Nanobody design against an HTH arsR-type domain-containing protein

The target is an HTH arsR-type domain-containing protein from Actinomycetes: MTLTRAERIELLQAVADPVRWAVLEELADTTKCVCDIRKRVPVPANLLSYHLKVLRDTGLVTATRRGRWIDYALADDARRLMHAALPGGPAEGPA

The starting nanobody, numbered sequentially along its chain, is: QVQLQESGGGLVQAGGSLRLSCAASGNTSILFSMGWYRQAPGKEREFVAAILRSGTTEYADSVKGRFTISRDNAKNTVYLQMNSLKPEDTAVYYCASRLQGYWGQGTQVTVSS

Predicted structure:
Amino acid sequence: MTLTRAERIELLQAVADPVRWAVLEELADTTKCVCDIRKRVPVPANLLSYHLKVLRDTGLVTATRRGRWIDYALADDARRLMHAALPGGPAEGPA
Amino acid sequence: QVQLQESGGGLVQAGGSLRLSCAASGNTSILFSMGWYRQAPGKEREFVAAILRSGTTEYADSVKGRFTISRDNAKNTVYLQMNSLKPEDTAVYYCASRLQGYWGQGTQVTVSS
């Protein structure tokens, strides 16, 4: 699937926020629960939940329930999607 | 994982209307961009319409003004209202999660002249 201009813009808008940028950095190489994310991204829990929802809604971050915990990870396609969203990028979505 | 199930297809005379539904279940937090595609016999699958979480829509030129895509986030459902149907709209219609590449099984739409 080819990304539309609107999809590309809205993906980039999701990344272009200081809190969401910091969250993506924390998840770049490892899965973390909310408490671990907050150790390095010190914002109120309700604000972090809002930003995590924005990232999940774009498909850049996945959430997995493990008992009473929610583990967050960078989606397998997240780097490819962010690259595809750039102006002049390959614009290829999933097949 | 996400499962997509289309419904609402059928046989209709030219000029008629149908409303397709795509119900999503599973990890529905990934439903940022949803789309409808169709495939006629002997042809490649083609884009019909898309809707983003923001409500922004996109349509293929062949359906603009006749088809309307919408979504109900409370029900995790996307709709395609198809008006002024033509025989060339005959196809299997597929729902897709555009960024993740999940596909439904398809629903047949047949428009008789």

All structures and binding effects described here are computed predictions, not experimental measurements.

Trial 1. The starting nanobody is the first template, meaning the best design so far. What do A96V and Q100R, both in CDR3, do to it? Result: The pair is predicted to strengthen binding. Gln100 only grazes the target, whereas Arg100 forms a salt bridge with target Asp77 and a hydrogen bond to the backbone of target Gly59. Val96, like the alanine before it, just brushes target Met1. The new charge pair is a plausible source of the gain, though the changes are not tested separately. Both enter the template.

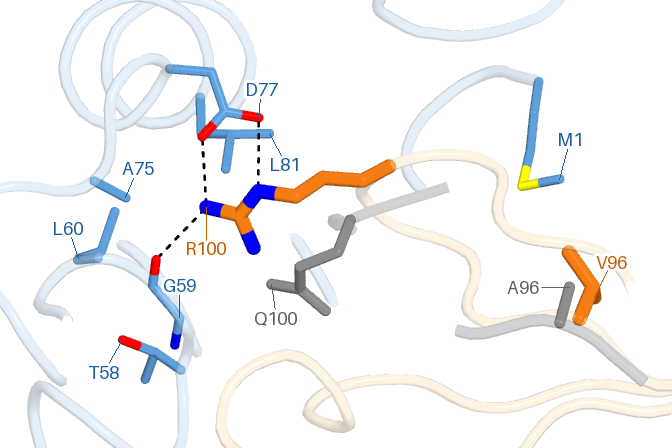
Q100R and A96V near target Met1, Gly59 and Asp77, with old side chains gray, new ones orange and target residues blue. Only one of the repeated predictions is pictured each time, with dashes for its possible hydrogen bonds; only those that persist from model to model count as bonds in the text.

Trial 2. How does the design fare with S54V in CDR2? Result: It is predicted to bind far worse. Ser54 donates a hydrogen bond to target Glu10, and with valine the model finds no convincing pose. Valine has no hydroxyl and would put a branched hydrocarbon beside a carboxylate, which probably explains the loss. The template keeps Ser54.

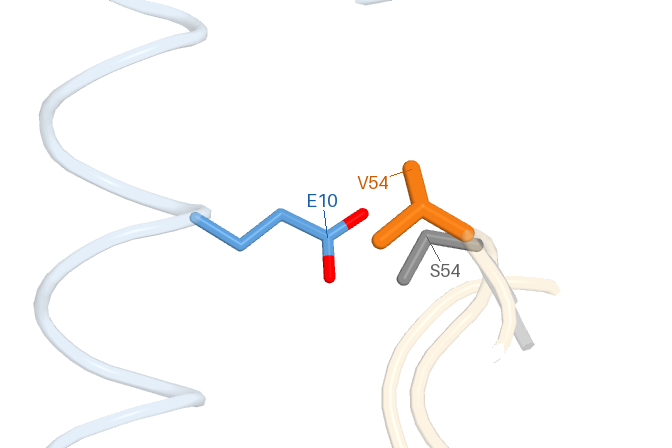
S54V beside target Glu10.

Trial 3. What follows from I30N in CDR1 together with R53I in CDR2? Result: The modelled interaction gets stronger. Position 30 has no steady target contact with either side chain. Ile53 rests against target Asp57, as Arg53 does in the template, where it no longer shows the salt bridge it had in the starting design. Elsewhere, binder Glu58 gains a hydrogen bond to target Thr4. A positive charge at 53 seems dispensable, but neither change can be credited alone. Both are carried forward.

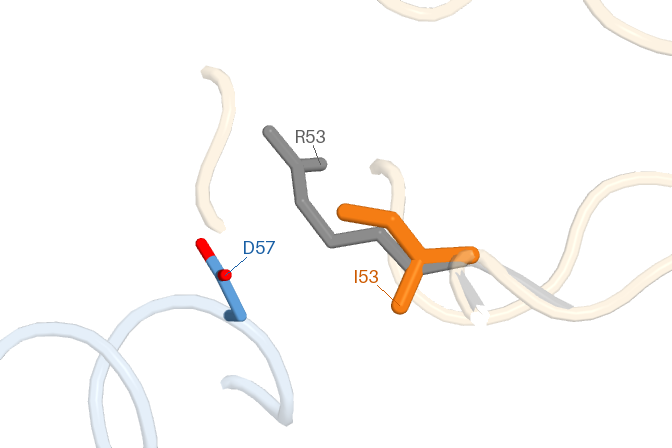
R53I beside target Asp57.

Trial 4. What is the effect of I53Y and E58L, both in CDR2? Result: The variant is much less likely to bind, by the model, and has no reliable placement. In the template, Ile53 lies against target Asp57, and binder Glu58 hydrogen-bonds to target Thr4 and the backbone of target Ala6. Leucine's side chain cannot make such bonds, and tyrosine may be too bulky at 53. Either could be responsible, and neither is kept.

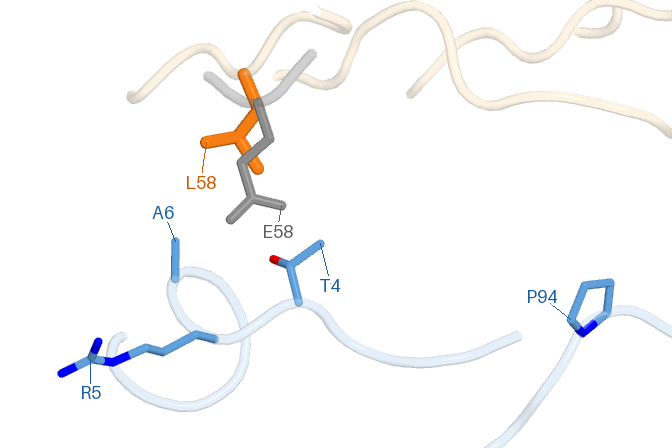
E58L near target Thr4, Arg5 and Ala6.

Trial 5. How do F32M in CDR1 and R98S in CDR3 affect the design? Result: Together they are predicted to weaken binding sharply, leaving the pose uncertain. Phe32 packs against target Glu7, Glu10, Leu11, Asp57 and Thr58. Arg98 lies along target Met1, hydrogen-bonds to the backbone of target Thr2 and forms a salt bridge with target Glu7. Methionine lacks the flat ring and serine lacks the reach and charge, so both sites probably suffer. The template stands.

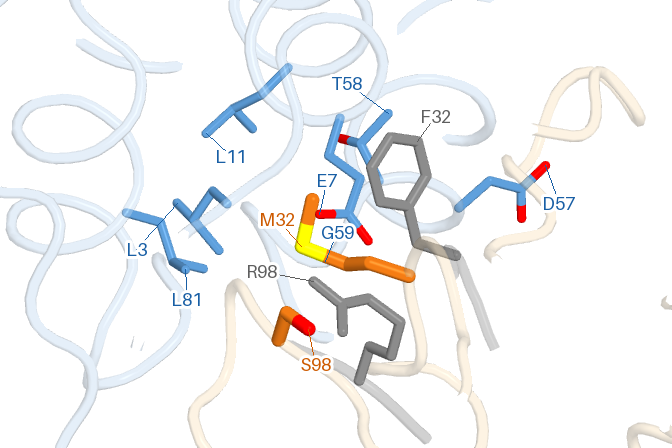
F32M and R98S among target Glu7, Leu11, Asp57 and Thr58.

Trial 6. What happens with I53K in CDR2 and R98I in CDR3? Result: The modelled interaction gets much weaker, and no dependable pose emerges. Lysine might in principle pair with target Asp57, which Ile53 touches. Isoleucine at 98, however, can reproduce neither the arginine's salt bridge to target Glu7 nor its hydrogen bond to target Thr2. That loss is a likely cause, although Lys53 is not tested alone. Both changes are dropped.

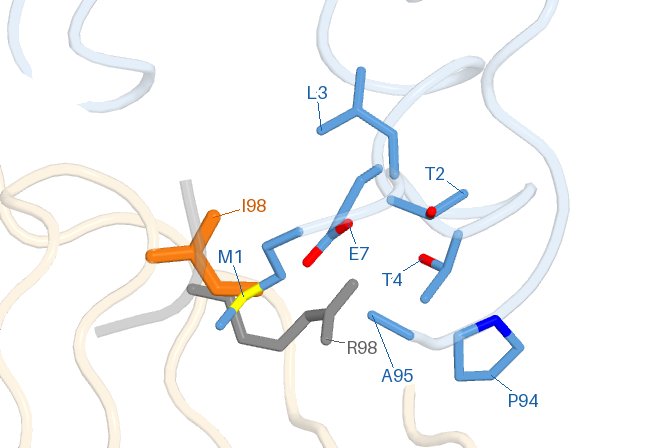
R98I laid onto the earlier design's pose, near target Met1, Thr2 and Glu7.

Trial 7. What do the neighbouring CDR3 changes R100H and G101L do? Result: This variant is predicted to bind far worse, and the model cannot place it with confidence. Histidine is shorter than arginine and mostly neutral, making it a poor substitute in the salt bridge with target Asp77. Gly101 only skims target Met1, but a leucine there could crowd the loop or restrict its backbone. The two effects cannot be separated, and the template is unchanged.

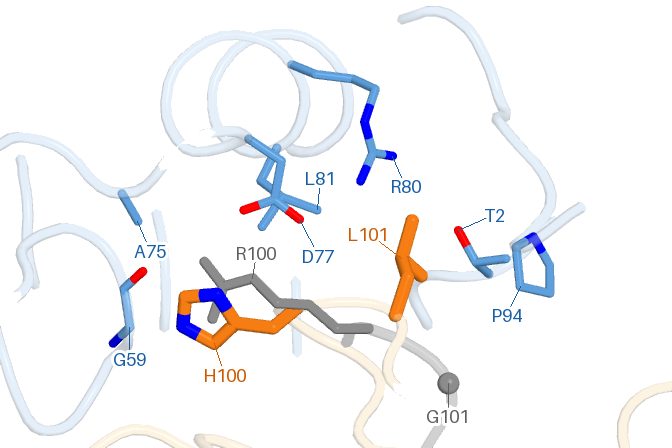
R100H and G101L near target Thr2, Gly59 and Asp77.

Trial 8. How does R100S in CDR3 compare with the template? Result: It is predicted to weaken binding. Ser100 makes no lasting contact with the target, so the salt bridge to target Asp77 and the hydrogen bond to target Gly59 disappear. Binder Glu58 also loses its bond to target Thr4. This single change supports a real contribution from the long, positive side chain at 100, and Arg100 stays.

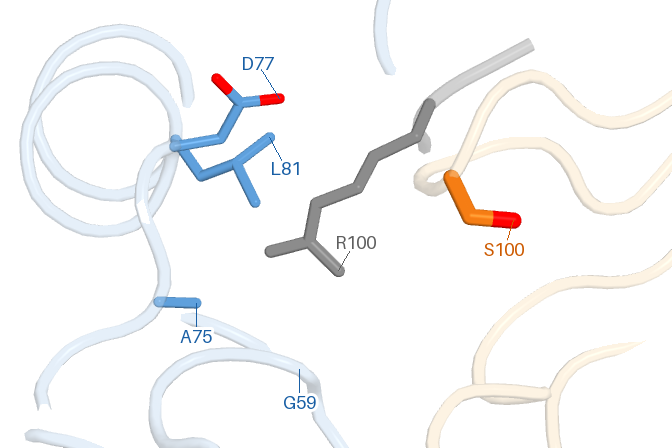
R100S near target Gly59, Asp77 and Leu81.

Trial 9. What comes of pairing L52T in CDR2 with R98N in CDR3? Result: By the model, binding becomes far less likely, with no well-defined pose. Leu52 packs against Ala6, Glu7 and Glu10 on a target helix, and the smaller threonine would cover less of that surface. Asparagine can form hydrogen bonds, but lacks the length and charge that Arg98 offers target Glu7. Either loss could matter, and neither change is adopted.

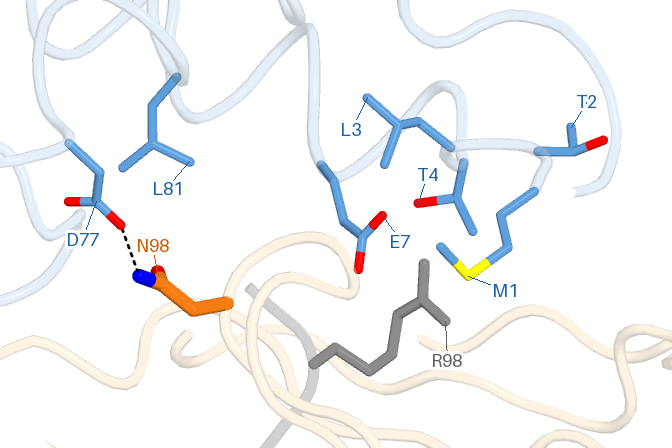
R98N near target Met1, Thr2 and Glu7.

Trial 10. What does L99Q in CDR3 do? Result: It is predicted to weaken binding greatly. Leu99 makes a hydrophobic contact with target Leu81, and the glutamine variant yields no trustworthy pose. Glutamine is of broadly similar size, so the likelier problem is a polar amide set against a nonpolar partner. Leu99 remains.

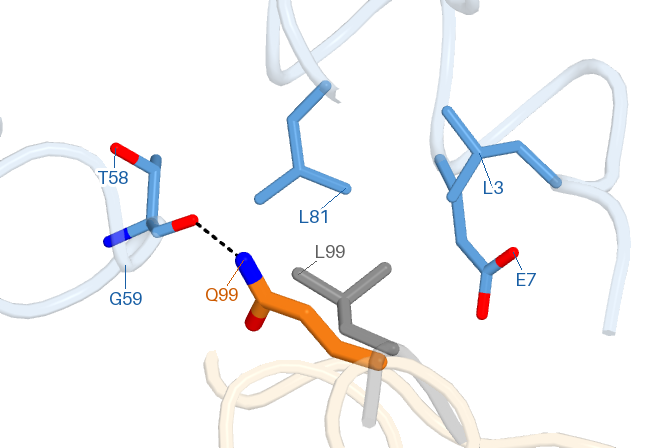
L99Q near target Leu3, Thr58 and Leu81.

Trial 11. How does the design respond to S54F in CDR2 and R98M in CDR3? Result: The modelled interaction weakens drastically, and the pose is unresolved. Phenylalanine cannot give the hydrogen bond that Ser54 makes to target Glu10. Methionine might mimic the packing of Arg98 on target Met1, but not its salt bridge to target Glu7. Each change thus takes a polar partner from a target glutamate, and both are discarded.

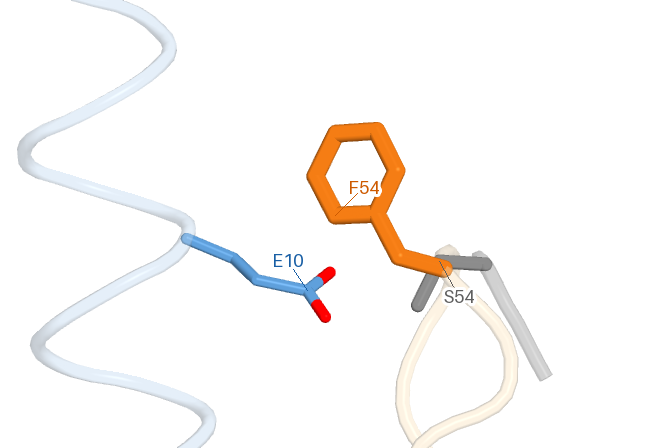
S54F laid onto the earlier design's pose, beside target Glu10.

Trial 12. What is the outcome of L99F in CDR3? Result: The design is predicted to bind much worse. The packing of Leu99 on target Leu81 gives way to a complex the model cannot settle on. Phenylalanine is hydrophobic too, so this result and L99Q together suggest that the site needs leucine's size and shape as well as its nonpolar character. The template keeps leucine.

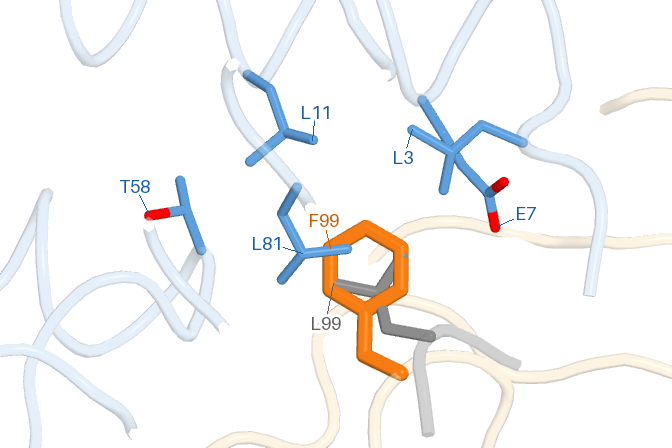
L99F near target Leu3, Leu11 and Leu81.

Trial 13. How does F32H in CDR1 fare? Result: The model makes this variant far less likely to bind and gives it no firm pose. Phe32 bridges target helices, with Glu7, Glu10 and Leu11 on one side and Asp57 and Thr58 on the other. Histidine retains a ring, but a smaller and more polar one that presumably fills this space poorly. Phe32 is retained.

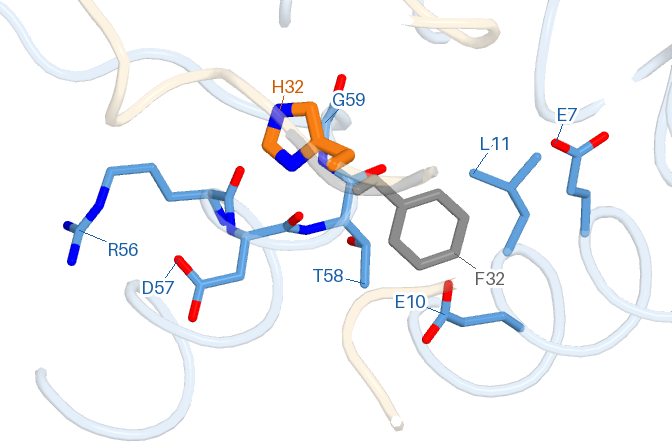
F32H among target Glu7, Glu10, Leu11, Asp57 and Thr58.

Trial 14. What effect does L31F in CDR1 have? Result: The variant is predicted to bind better. Neither leucine nor phenylalanine at 31 touches the target consistently, and binder Glu58 loses its hydrogen bonds to target Thr4 and Ala6, so the contacts do not explain the gain. The ring may help shape the loop carrying Phe32, but that is conjecture. Phe31 joins the template.

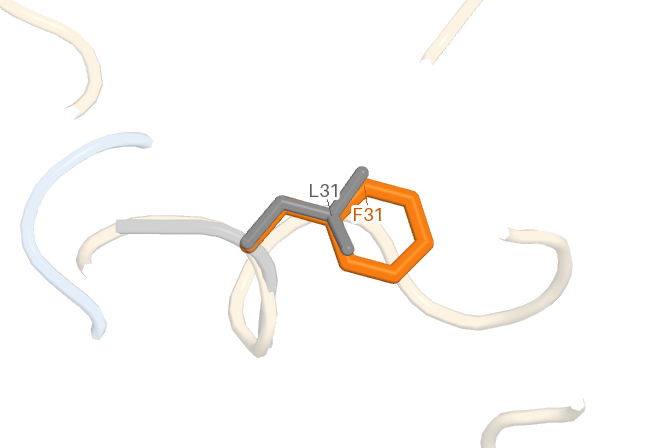
L31F, with no target residue close enough to be drawn.

Trial 15. What does L52Y in CDR2 do to the design? Result: The modelled interaction gets far weaker, with no credible pose. Leu52 fits against target Ala6, Glu7 and Glu10, and tyrosine's longer, rigid ring may not be accommodated so close to the helix. Along with the L52T variant, which also changed position 98, this points to a medium-sized aliphatic side chain. Leu52 stays.

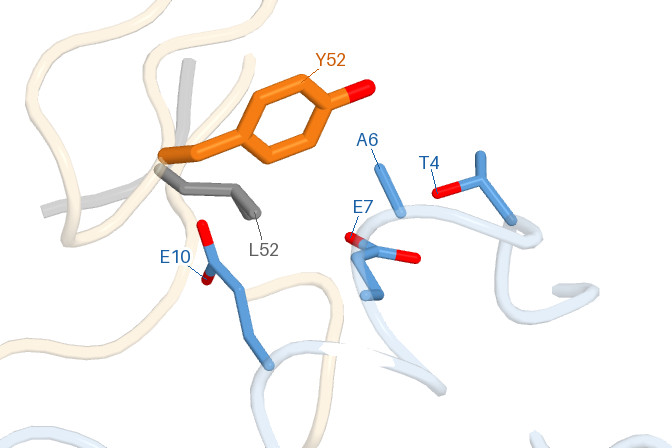
L52Y near target Ala6, Glu7 and Glu10.

Trial 16. What happens when CDR2 takes both S54M and T56R? Result: The changes are predicted to weaken binding severely, and the placement becomes uncertain. In the template, binder Ser54 and Thr56 each hydrogen-bond to target Glu10. Both hydroxyls are now gone, and although arginine suits a glutamate in charge, it may be too long for this spot. Its own effect is unknown, since losing Ser54 could suffice. Neither change is kept.

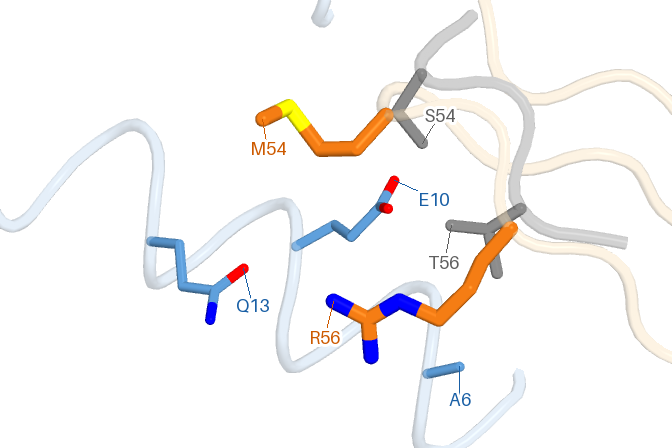
S54M and T56R near target Ala6, Glu10 and Gln13.

Trial 17. How do T28V in CDR1 and R100Y in CDR3 perform together? Result: The design is predicted to bind far worse. Val28 packs against target Arg56, which Thr28 only brushes, and binder Ser29 gains hydrogen bonds to the backbone of target Arg56 and Val61. Tyr100 keeps the bond to target Gly59 and rests on target Asp77 and Leu81, but cannot form the salt bridge. As with R100S, the missing charge is a plausible cause, though Val28 may contribute. The added contacts do not compensate, and the template stands.

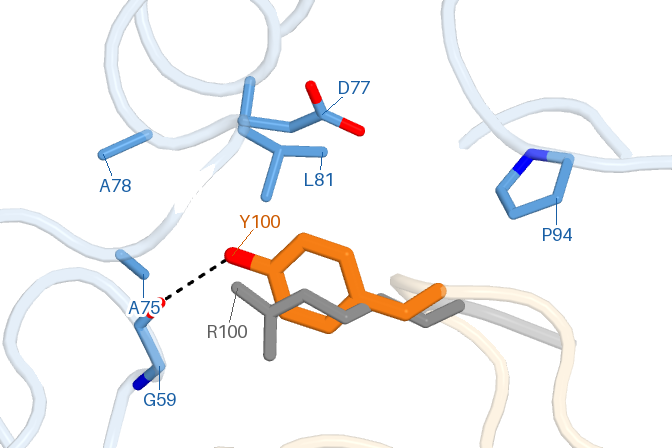
R100Y near target Gly59, Asp77 and Leu81.

Trial 18. What follows from L99R in CDR3? Result: Binding is much less likely, by the model, which finds no clear way to dock the variant. A long, charged side chain replaces the leucine that packs on target Leu81. As with glutamine and phenylalanine, the likely problem is a poor match to a snug, nonpolar site. The change is not carried forward.

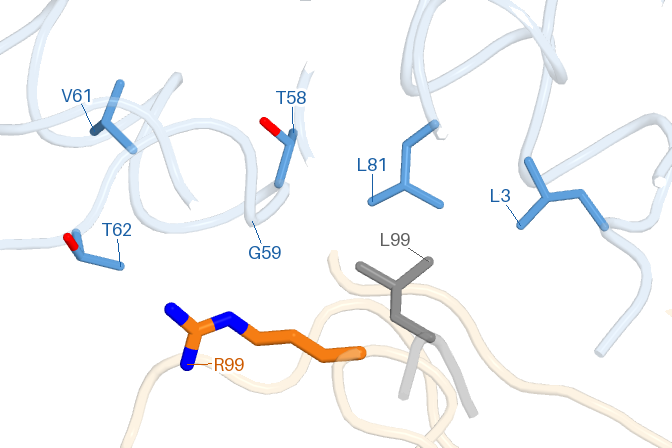
L99R near target Leu3, Thr58 and Leu81.

Trial 19. What is the effect of S54D in CDR2 with G101K in CDR3? Result: The modelled interaction becomes much weaker, without a convincing pose. Aspartate would replace the hydrogen bond from Ser54 to target Glu10 with repulsion between like charges. Lysine adds bulk where Gly101 hardly reaches target Met1. The aspartate fits the pattern at 54, but a share for lysine cannot be excluded. Both changes are set aside.

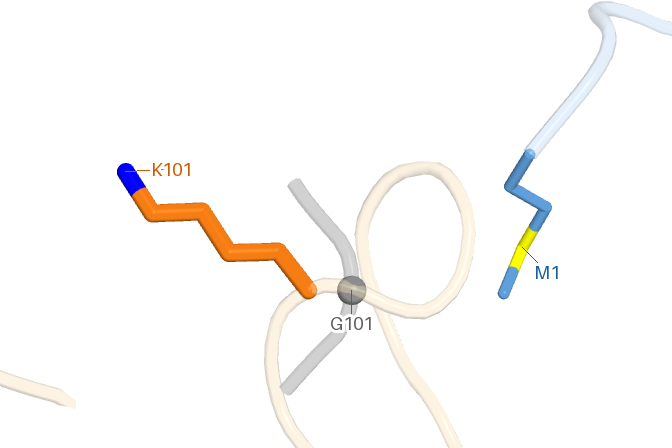
G101K laid onto the earlier design's pose, near target Met1.

The best design overall is the template from trial 14, carrying I30N, L31F, R53I, A96V and Q100R. It has a confidently modelled interface and is predicted to bind far better than the starting nanobody. Its sequence is: QVQLQESGGGLVQAGGSLRLSCAASGNTSNFFSMGWYRQAPGKEREFVAAILISGTTEYADSVKGRFTISRDNAKNTVYLQMNSLKPEDTAVYYCVSRLRGYWGQGTQVTVSS

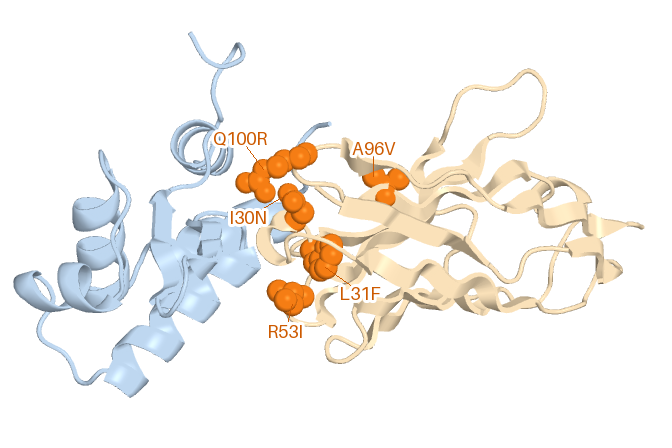
The whole final complex, with the target pale blue, the binder pale orange and the side chains that differ from the start as orange spheres.

Against this target, the predictions favor a binder that gives the acidic residues polar partners and fits closely against the surface between them. Target Glu10 takes small hydroxyl side chains, from binder Ser54 and Thr56. Target Glu7 takes a hydrogen bond from binder Ser33 and a salt bridge from binder Arg98, while target Asp77 pairs with binder Arg100. The evidence for Arg98 is less direct, because it is only ever replaced alongside another change.

For packing, the predictions favor phenylalanine at binder position 32, between the target helices, and leucine at 52 and 99, against target Ala6 and Leu81 respectively. Binder Ile53 rests on target Asp57 without needing a charge, and binder Val96, Arg98 and Trp103 cover target Met1. Phe31 improves predicted binding without a steady contact of its own.

The predictions argue against removing the hydroxyl at 54, giving up either arginine, putting larger rings at 52 or 99, or placing more polar side chains at 32 or 99. Replacing Gly101 also looks risky, though it is never tested alone.